# A helical minibinder against ribosomal protein bS6

The target is small ribosomal subunit protein bS6: MNKYELAVVISGKLEEDDKNAVLGKVKDLVERFDGKITSVDEQGKKRFAYEVAKMKEGYYNFIHFEAEANVPAEIESRIRIMDNVVRYLIVVDDVEAPAPKAEKPAENAETEAAE

The starting binder has 69 residues: GLSMAERIRLLARIAERRGYSAPDAEWAAERILERYRRYPRISEERLVAYAAFLLEIPDEEEIRSILRQ

Predicted starting complex, target first:
């Protein structure tokens, strides 16, 4: 089992309800291949750094999940053709910075920042 | 030399000059830096891909060059 982050940009032309439906399809896709979603970080509508296909903004979402190593490729092959997904990236969540001891994460901000 | 934080913010300024609002570029820079700090063993290749994705800079070699400053 490896840890991954799926970053997905959903068309900024969609209203919230339609955007939520697309996000739901993406989450269902991850789970269809036995990915275990650990968090979903919805960052809202953001402007692109430069104009892409005359679209200047999109909804940025970051889905953290755990899965077998073959799962990212399965997700990518399907998400590539999914309507209203503008861009996506799956990144491996590498080993986190070690905590100094077994404490709540909030008390260890400096270790989370890792040098 | 420049710190990694300074290099990532330089990337954000480049993206900003390409016609994007400062808040979106600043948000992207902070997210890239957060990933770097959380995962200190992240490979350069992965950090470059993440930065290219968030800042929408198509030339990964340009990003790599700046991060090596």
């Amino acid at each position: 089992m490896n840890k991954y982050e799926l970053a997905v940009v959903i068309s900024g032309k969609l209203e919230e309800d339609d955007k939520n439906a697309v996000l739901g399809k993406v989450k269902d896709l991850v789970e269809r291949f036995d990915g275990k979603i650990t968090s979903v970080d919805e960052q809202g509508k953001k402007r692109f750094a430069y104009e892409v296909a005359k679209m200047k903004e999109g909804y940025y979402n970051f889905i953290h999940f755990e899965a077998e190593a073959n799962v990212p490729a399965e997700i990518e092959s399907r998400i590539r053709i999914m309507d209203n997904v503008v861009r996506y990236l799956i990144v491996v969540d590498d080993v986190e910075a070690p905590a100094p001891k077994a404490e709540k994460p909030a008390e260890n901000a400096e270790t989370e920042a890792a040098e | 030399g420049l710190s990694m934080a300074e290099r990532i913010r330089l990337l954000a300024r480049i993206a900003e000059r390409r016609g994007y609002s400062a808040p979106d570029a600043e948000w992207a820079a902070e997210r890239i830096l957060e990933r770097y700090r959380r995962y200190p063993r992240i490979s350069e290749e992965r950090l470059v891909a993440y930065a290219a994705f968030l800042l929408e800079i198509p030339d990964e070699e340009e990003i790599r060059s700046i991060l090596r400053q």

The site is a face of the target's β-sheet, where Ala7, Val9, Tyr60, Phe62, Leu89 and Val91 form a largely nonpolar floor. The target's Lys46–Tyr50 stretch borders one side, and its acidic Glu5, Asp93 and Asp94 another. The binder lays helices 2 and 3 across this face, with loops at the margins. All structures and binding effects here come from computation, not measurement.

## The rims of the site

Round 1 makes S21P + R46D, and predicted engagement of the target intensifies. Binder loop residue Pro21 rests on the target's Arg47, which serine only grazed, and Asp46 in helix 3 meets the target's Val91. Proline may also steady the loop, though either substitution could supply the gain. Both carry forward.

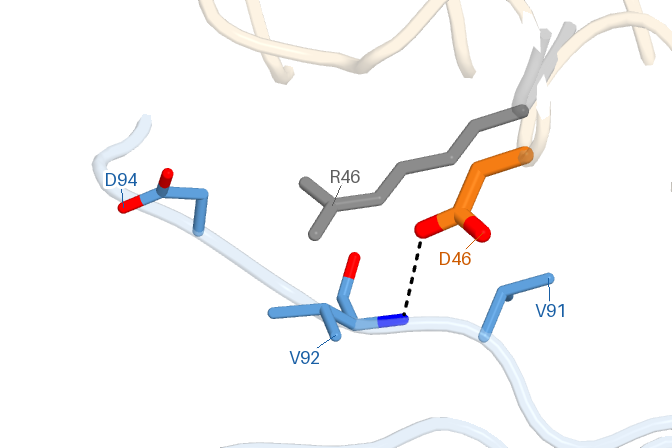
R46D beside target Val91, Val92 and Asp94, with the old side chain gray, the new one orange and target residues blue. Throughout, dashed lines are the polar contacts of just the one model drawn; the text follows the consensus of the predictions, so the two can differ.

In round 2, once G19I + P21Y + E56S is made, the modelled interaction is badly undermined. The binder's Ile19 reaches target Ala49, and its Tyr21 still lies on target Arg47. However, Ser56, in the loop after helix 3, gives up glutamate's hold on target Ala49 and reduces a salt bridge with target Arg87 to a hydrogen bond. Serine may be too short here.

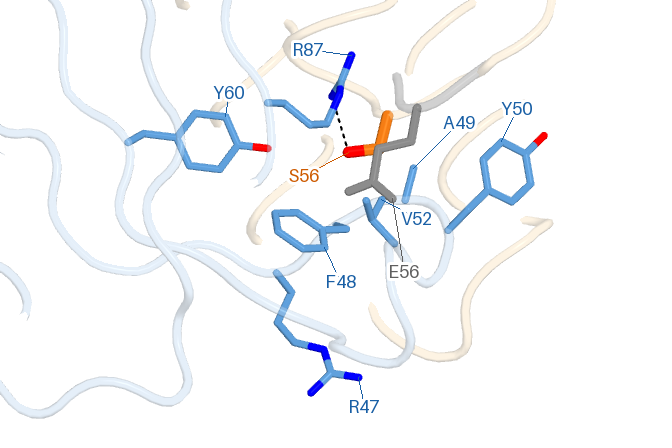
E56S with target Phe48, Ala49, Tyr50 and Arg87.

## The sheet face and its margins

Round 3 brings Y20Q + I32T + F53V, and the predicted bond with the target is far weaker than in the best design so far. The binder's Phe53 spreads from helix 3 over target Ala7, Val9, Arg87, Tyr88 and Leu89, whereas valine reaches only Arg87 and Leu89. Gln20 also loses tyrosine's packing on target Phe48 and Ala49, while binder position 32 stays off the interface. Lost nonpolar contact is the likely cost.

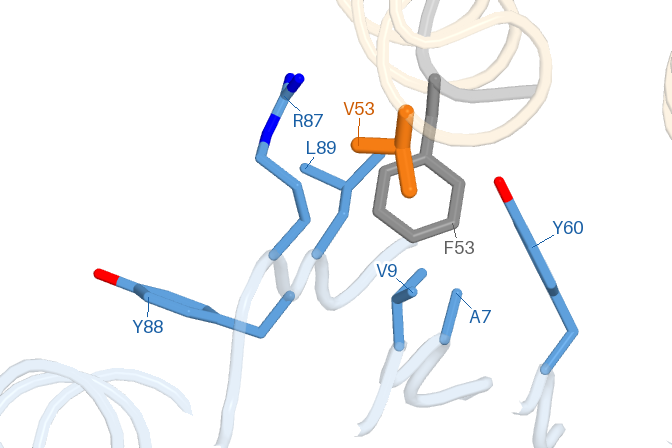
F53V over target Ala7, Val9, Arg87, Tyr88 and Leu89.

Computed affinity after round 4's P23L + R41K is sharply reduced. The binder's Pro23, in helix 2, only brushed target Arg47, and its loop residue Arg41 lay against target Val95. Neither replacement keeps a steady contact, but such small losses hardly explain the drop.

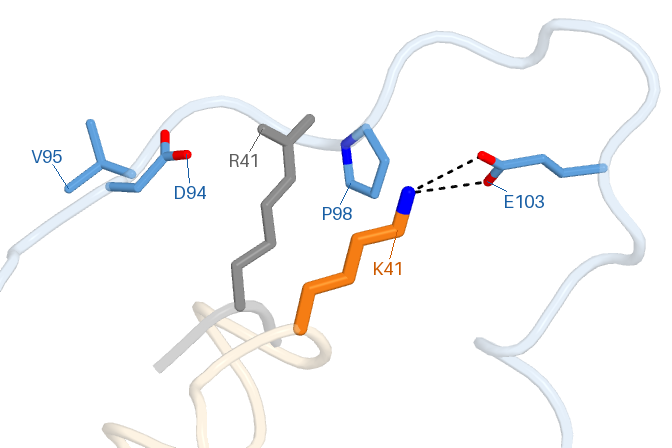
R41K near target Asp94 and Val95.

Where P21L + F53M is made, in round 5, expected affinity falls steeply. The binder's Leu21 leaves target Arg47, and Met53 keeps target Ala7 and Arg87 but misses Val9, Tyr88 and Leu89. A flexible, narrow side chain seems a poor stand-in for a flat ring, although the loop change may share the cost.

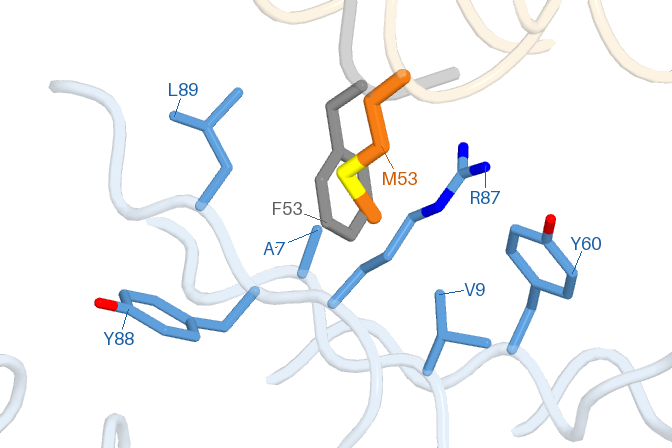
F53M with target Ala7, Val9, Arg87, Tyr88 and Leu89.

## The binder's loops and helix 2

Round 6 introduces Y20L + P21T + P58R, and modelled engagement grows stronger. The binder's Leu20 retains target Ala49 but not Phe48, and Thr21 lets go of target Arg47. Meanwhile Arg58 settles on target Tyr50, where proline had no steady contact in the best design so far. Salt bridges also appear from binder Asp24 to target Lys46 and from binder Arg38 to target Glu96. These additions plausibly outweigh the losses, and all three substitutions are kept.

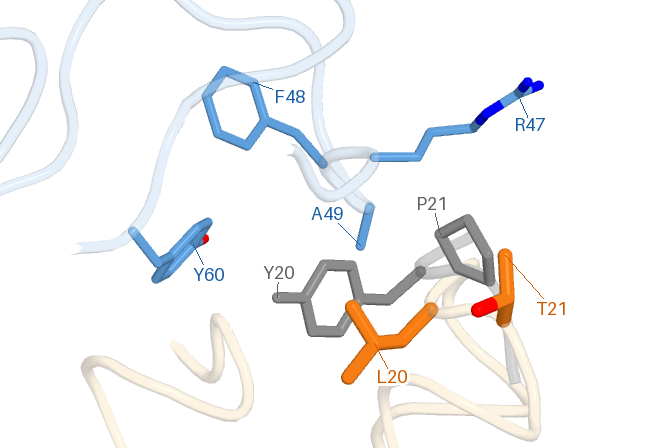
Y20L and P21T beside target Arg47, Phe48 and Ala49.

With M4I + D46E + E56V in round 7, the predicted interaction is greatly weakened. The pose shifts, and the binder's Val56 touches only target Phe48, where glutamate also packed on target Ala49 and Tyr50 and hydrogen-bonded to their backbone. Binder Glu46 gains a hydrogen bond to the target's Val92 backbone, and position 4 remains out of contact. The shortened reach at 56 is the likeliest cause.

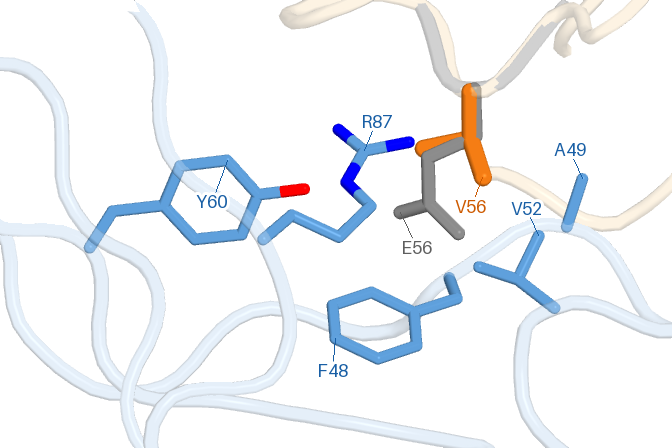
E56V near target Phe48, Ala49 and Arg87, with the old binder laid onto the new pose.

In round 8's R18I + R31M variant, the computed bond is much weaker than in the best design so far. Ile18, in binder helix 1, gains packing on target Tyr50. Met31, in helix 2, packs on target Gln43 and Phe62 but cannot keep arginine's salt bridge to target Asp41, which suggests that charge matters here.

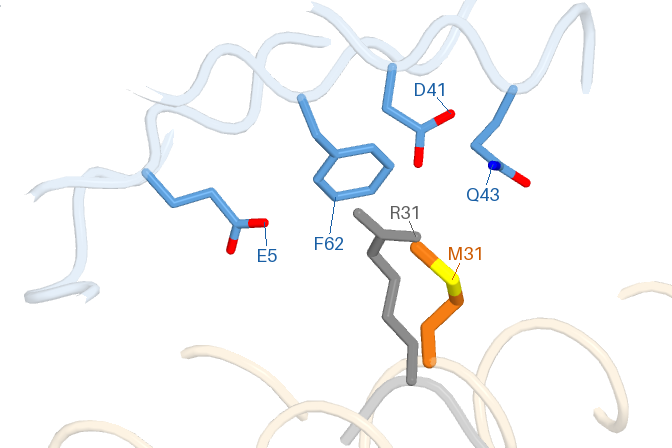
R31M among target Asp41, Gln43 and Phe62.

Predicted affinity after G19V + I42K, round 9, drops a long way. The binder's Val19 packs on target Ala49, and its Lys42 hydrogen-bonds to the target's Val92 backbone, while the bridge from binder Asp24 to target Lys46 disappears. The contacts alone explain little, but the loop may need glycine's backbone freedom.

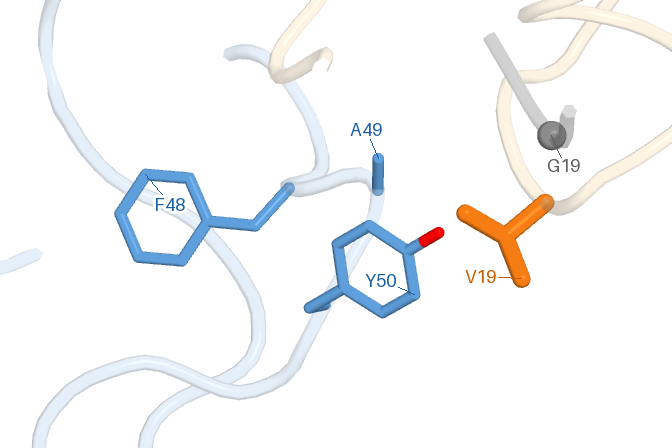
G19V beside target Phe48, Ala49 and Tyr50.

## Helix 3 against the sheet

Round 10 makes R31K + F53Y, and the binder's modelled affinity slips a long way. Binder Lys31 stays on target Phe62 but loses the bridge to target Asp41, so positive charge alone does not secure it. Tyr53 hydrogen-bonds to the target's Ala7 backbone but loses Val9. The hydroxyl may sit poorly in this nonpolar patch, though the two effects cannot be separated.

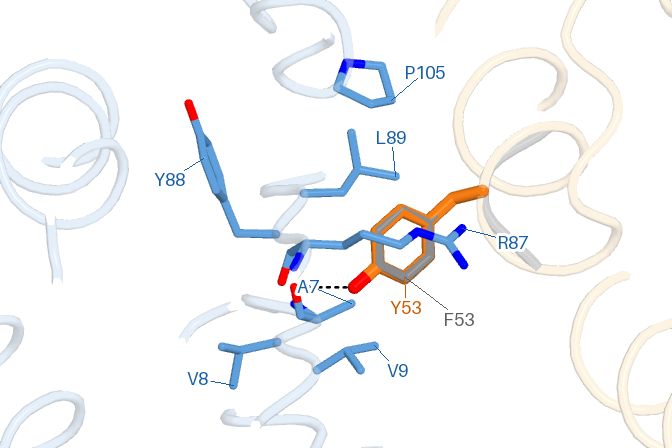
F53Y with target Ala7, Val9, Arg87 and Leu89, the old binder laid onto the new pose.

Expected engagement by round 11's G19S + L54N variant wanes severely. The binder's Leu54 packed on target Phe62, but asparagine scarcely reaches it, and the pose moves. A polar amide is probably a poor partner for that ring. Binder Ser19, like glycine, only skims target Ala49.

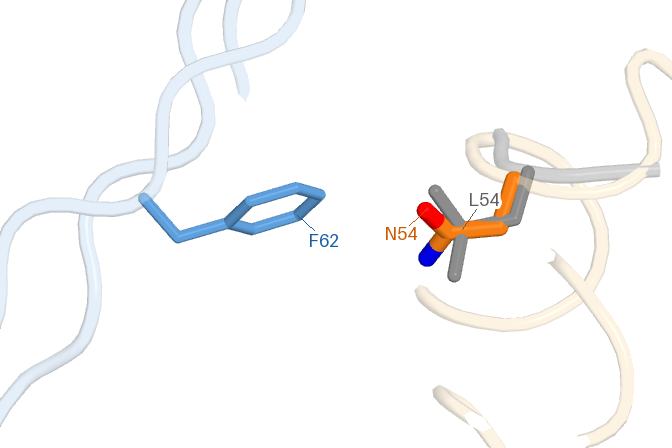
L54N beside target Phe62, with the old binder laid onto the new pose.

Once Y50E + F53L + R58I is made in round 12, the predicted interaction is severely undermined. No reliable pose emerges, so the new contacts are unknown. The binder's Tyr50 had hydrogen-bonded to target Glu5 and packed on target Val91, and a glutamate there could repel Glu5. The Phe53 ring and Arg58, which lay on the target's own Tyr50, are removed at the same time.

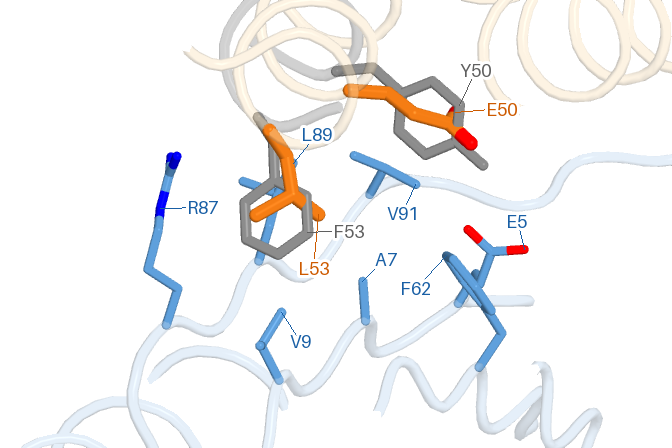
F53L and Y50E with target Glu5, Ala7, Val9, Leu89 and Val91.

## The acidic edge

Round 13 tries L20F + Y39F, and the modelled bond is far weaker than in the best design so far. Binder Phe20 packs on target Ala49 as leucine did. Phe39, in the loop after helix 2, keeps target Asp93 and Asp94 and trades Glu96 for Val95. These modest changes do not account for the loss.

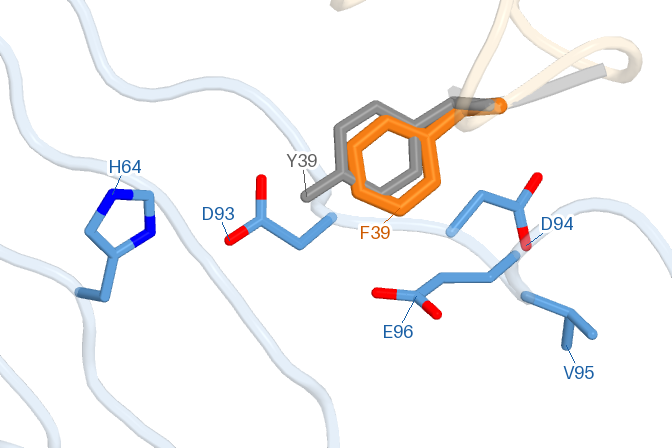
Y39F beside target Asp93, Asp94, Val95 and Glu96.

Computed affinity after round 14's A5L + R35K + Y39K is essentially unchanged. The binder's Lys35 preserves arginine's salt bridges to target Glu5 and Asp93, though not its contacts with Val91 and Val92. Lys39 loses most of tyrosine's packing along the target's acidic loop, and binder position 5 stays off the interface. Charge may count for more than shape here. The substitutions are not kept.

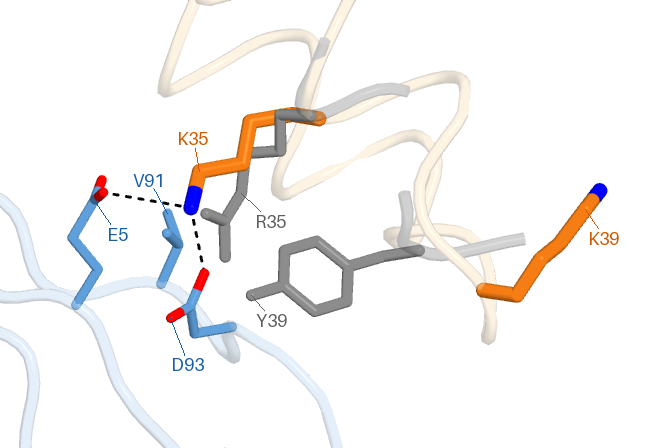
R35K and Y39K with target Glu5, Val91 and Asp93, the old binder laid onto the new pose.

## The target's Lys46–Tyr50 stretch

Where T21P + D24E is made, in round 15, predicted affinity climbs. The binder's Pro21 again rests on target Arg47. In helix 2, Asp24 had bridged to target Lys46; the longer Glu24 still packs there but bridges to Arg47 and hydrogen-bonds to its backbone. The pair appears to grip Arg47 together, and both carry forward.

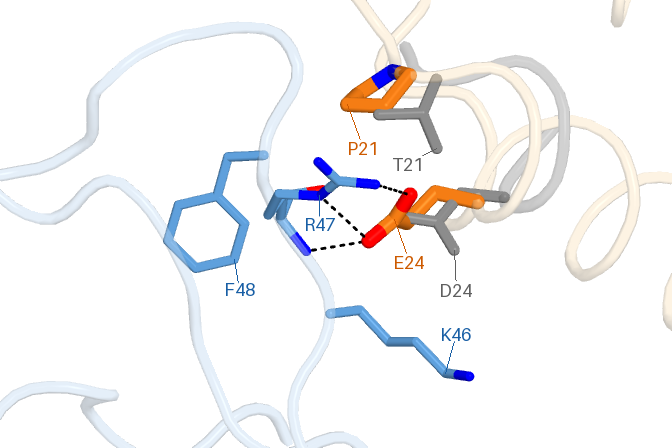
D24E and T21P with target Lys46, Arg47 and Phe48.

In round 16, G19V + P21V + E56K makes modelled engagement fall away sharply. The binder's Val19 forms a backbone hydrogen bond with target Ala49, and Val21 packs on target Arg47 and Ala49. Lys56, however, holds only target Phe48, losing glutamate's packing and hydrogen bonds at Ala49 and Tyr50. Its charge may also sit badly near target Arg87.

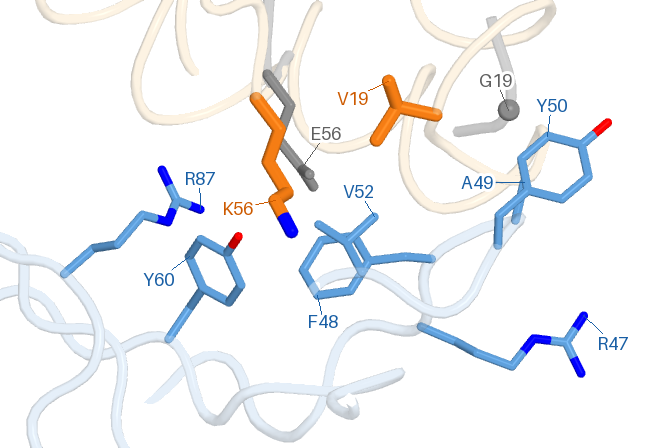
E56K and G19V with target Phe48, Ala49, Tyr50 and Arg87.

With R41M + F53Y + E56I in round 17, the expected interaction is greatly weakened. Binder Tyr53 keeps the ring's packing this time and hydrogen-bonds to the target's Val8 backbone. Met41 loses arginine's contact with target Glu96, and Ile56 touches target Phe48 and Arg87 but leaves Ala49 and Tyr50. That last loss is a recurring suspect, although it is not isolated.

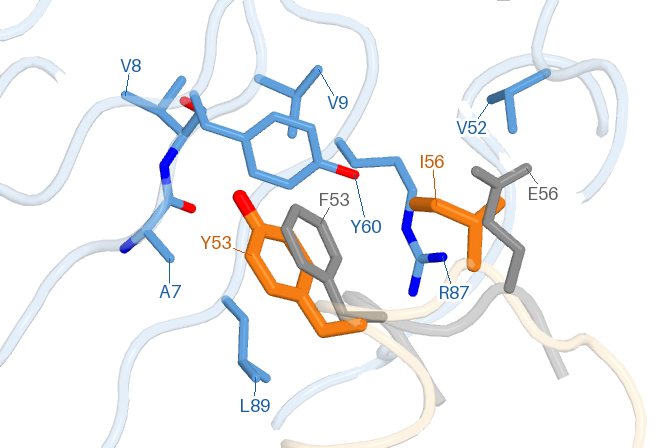
F53Y and E56I with target Val8, Val9, Tyr60 and Arg87.

In round 18's P21E + E56V variant, the predicted bond is much weaker than in the best design so far. Binder Glu21 forms a salt bridge with target Arg47, but binder Glu24 loses its own, so the bridge merely changes hands. Val56 only grazes the target loop that glutamate held.

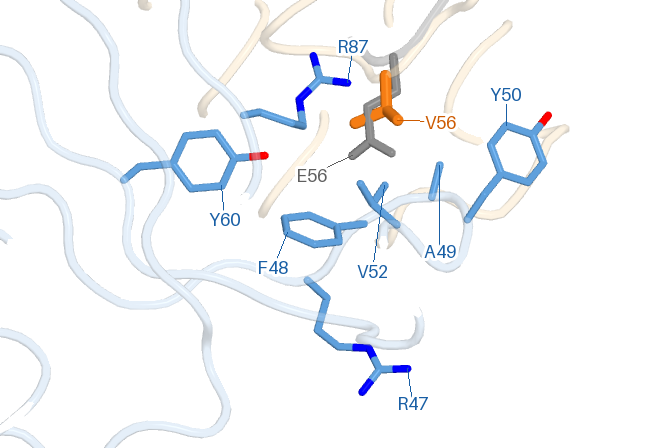
E56V near target Phe48, Ala49, Tyr50 and Arg87.

Modelled affinity after D46E + E56F, round 19, stays about level. The binder's Glu46 adds packing and a backbone hydrogen bond at target Val92. Phe56 lacks glutamate's hydrogen bonds but covers target Phe48, Ala49, Tyr50 and Arg87. Coverage of this loop may therefore matter more than charge, though Glu46 could be compensating. Neither substitution is kept.

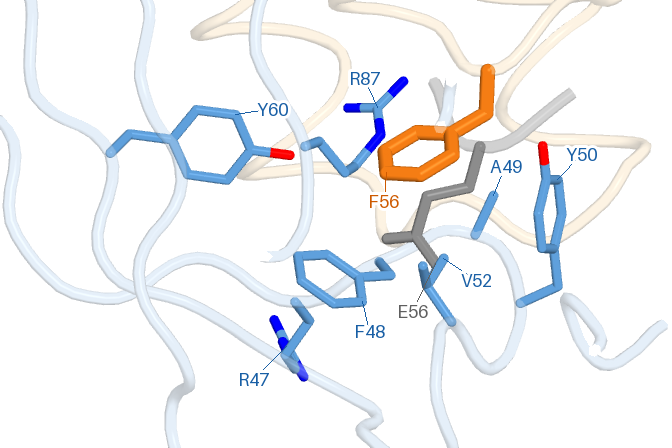
E56F against target Phe48, Ala49, Tyr50 and Arg87.

## What bS6 wants from a binder

The best design overall comes from round 15 and differs from the start by Y20L + S21P + D24E + R46D + P58R. It has a confidently modelled interface and is predicted to bind far better than the start: GLSMAERIRLLARIAERRGLPAPEAEWAAERILERYRRYPRISEEDLVAYAAFLLEIRDEEEIRSILRQ

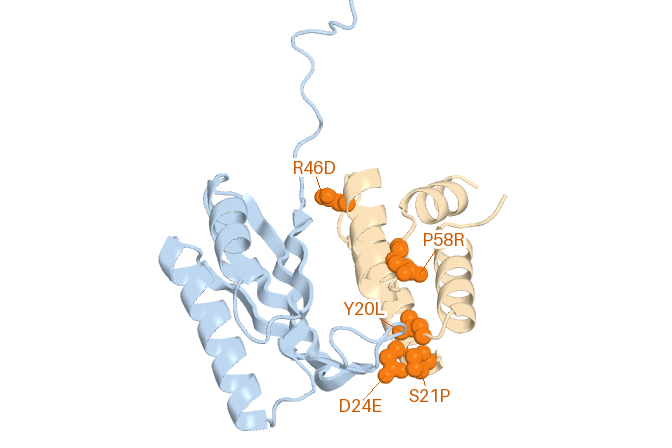
The final complex, with the target pale blue, the binder pale orange and side chains that differ from the start as orange spheres.

Because substitutions came in groups, preferences at single positions remain inferences. On the sheet, the predictions favor binder Phe53 over target Ala7, Val9 and Leu89, a nonpolar Leu54 on target Phe62, and binder Tyr50 against target Glu5 and Val91. Binder Trp27, never varied, packs on target Gln43, Lys46, Tyr60 and Phe62.

Around the rim, they favor complementary charge: binder Arg31 for target Asp41, arginine or lysine at 35 for target Glu5 and Asp93, and Glu24 with Pro21 for target Arg47. The target's Phe48–Tyr50 loop is best served by glutamate, or perhaps phenylalanine, at binder position 56, flanked by Leu20 and Arg58.

The predictions argue against replacing binder Gly19, Arg31, Arg41 or Phe53, making position 54 polar, or putting anything at 56 that lets go of the target's Ala49 and Tyr50.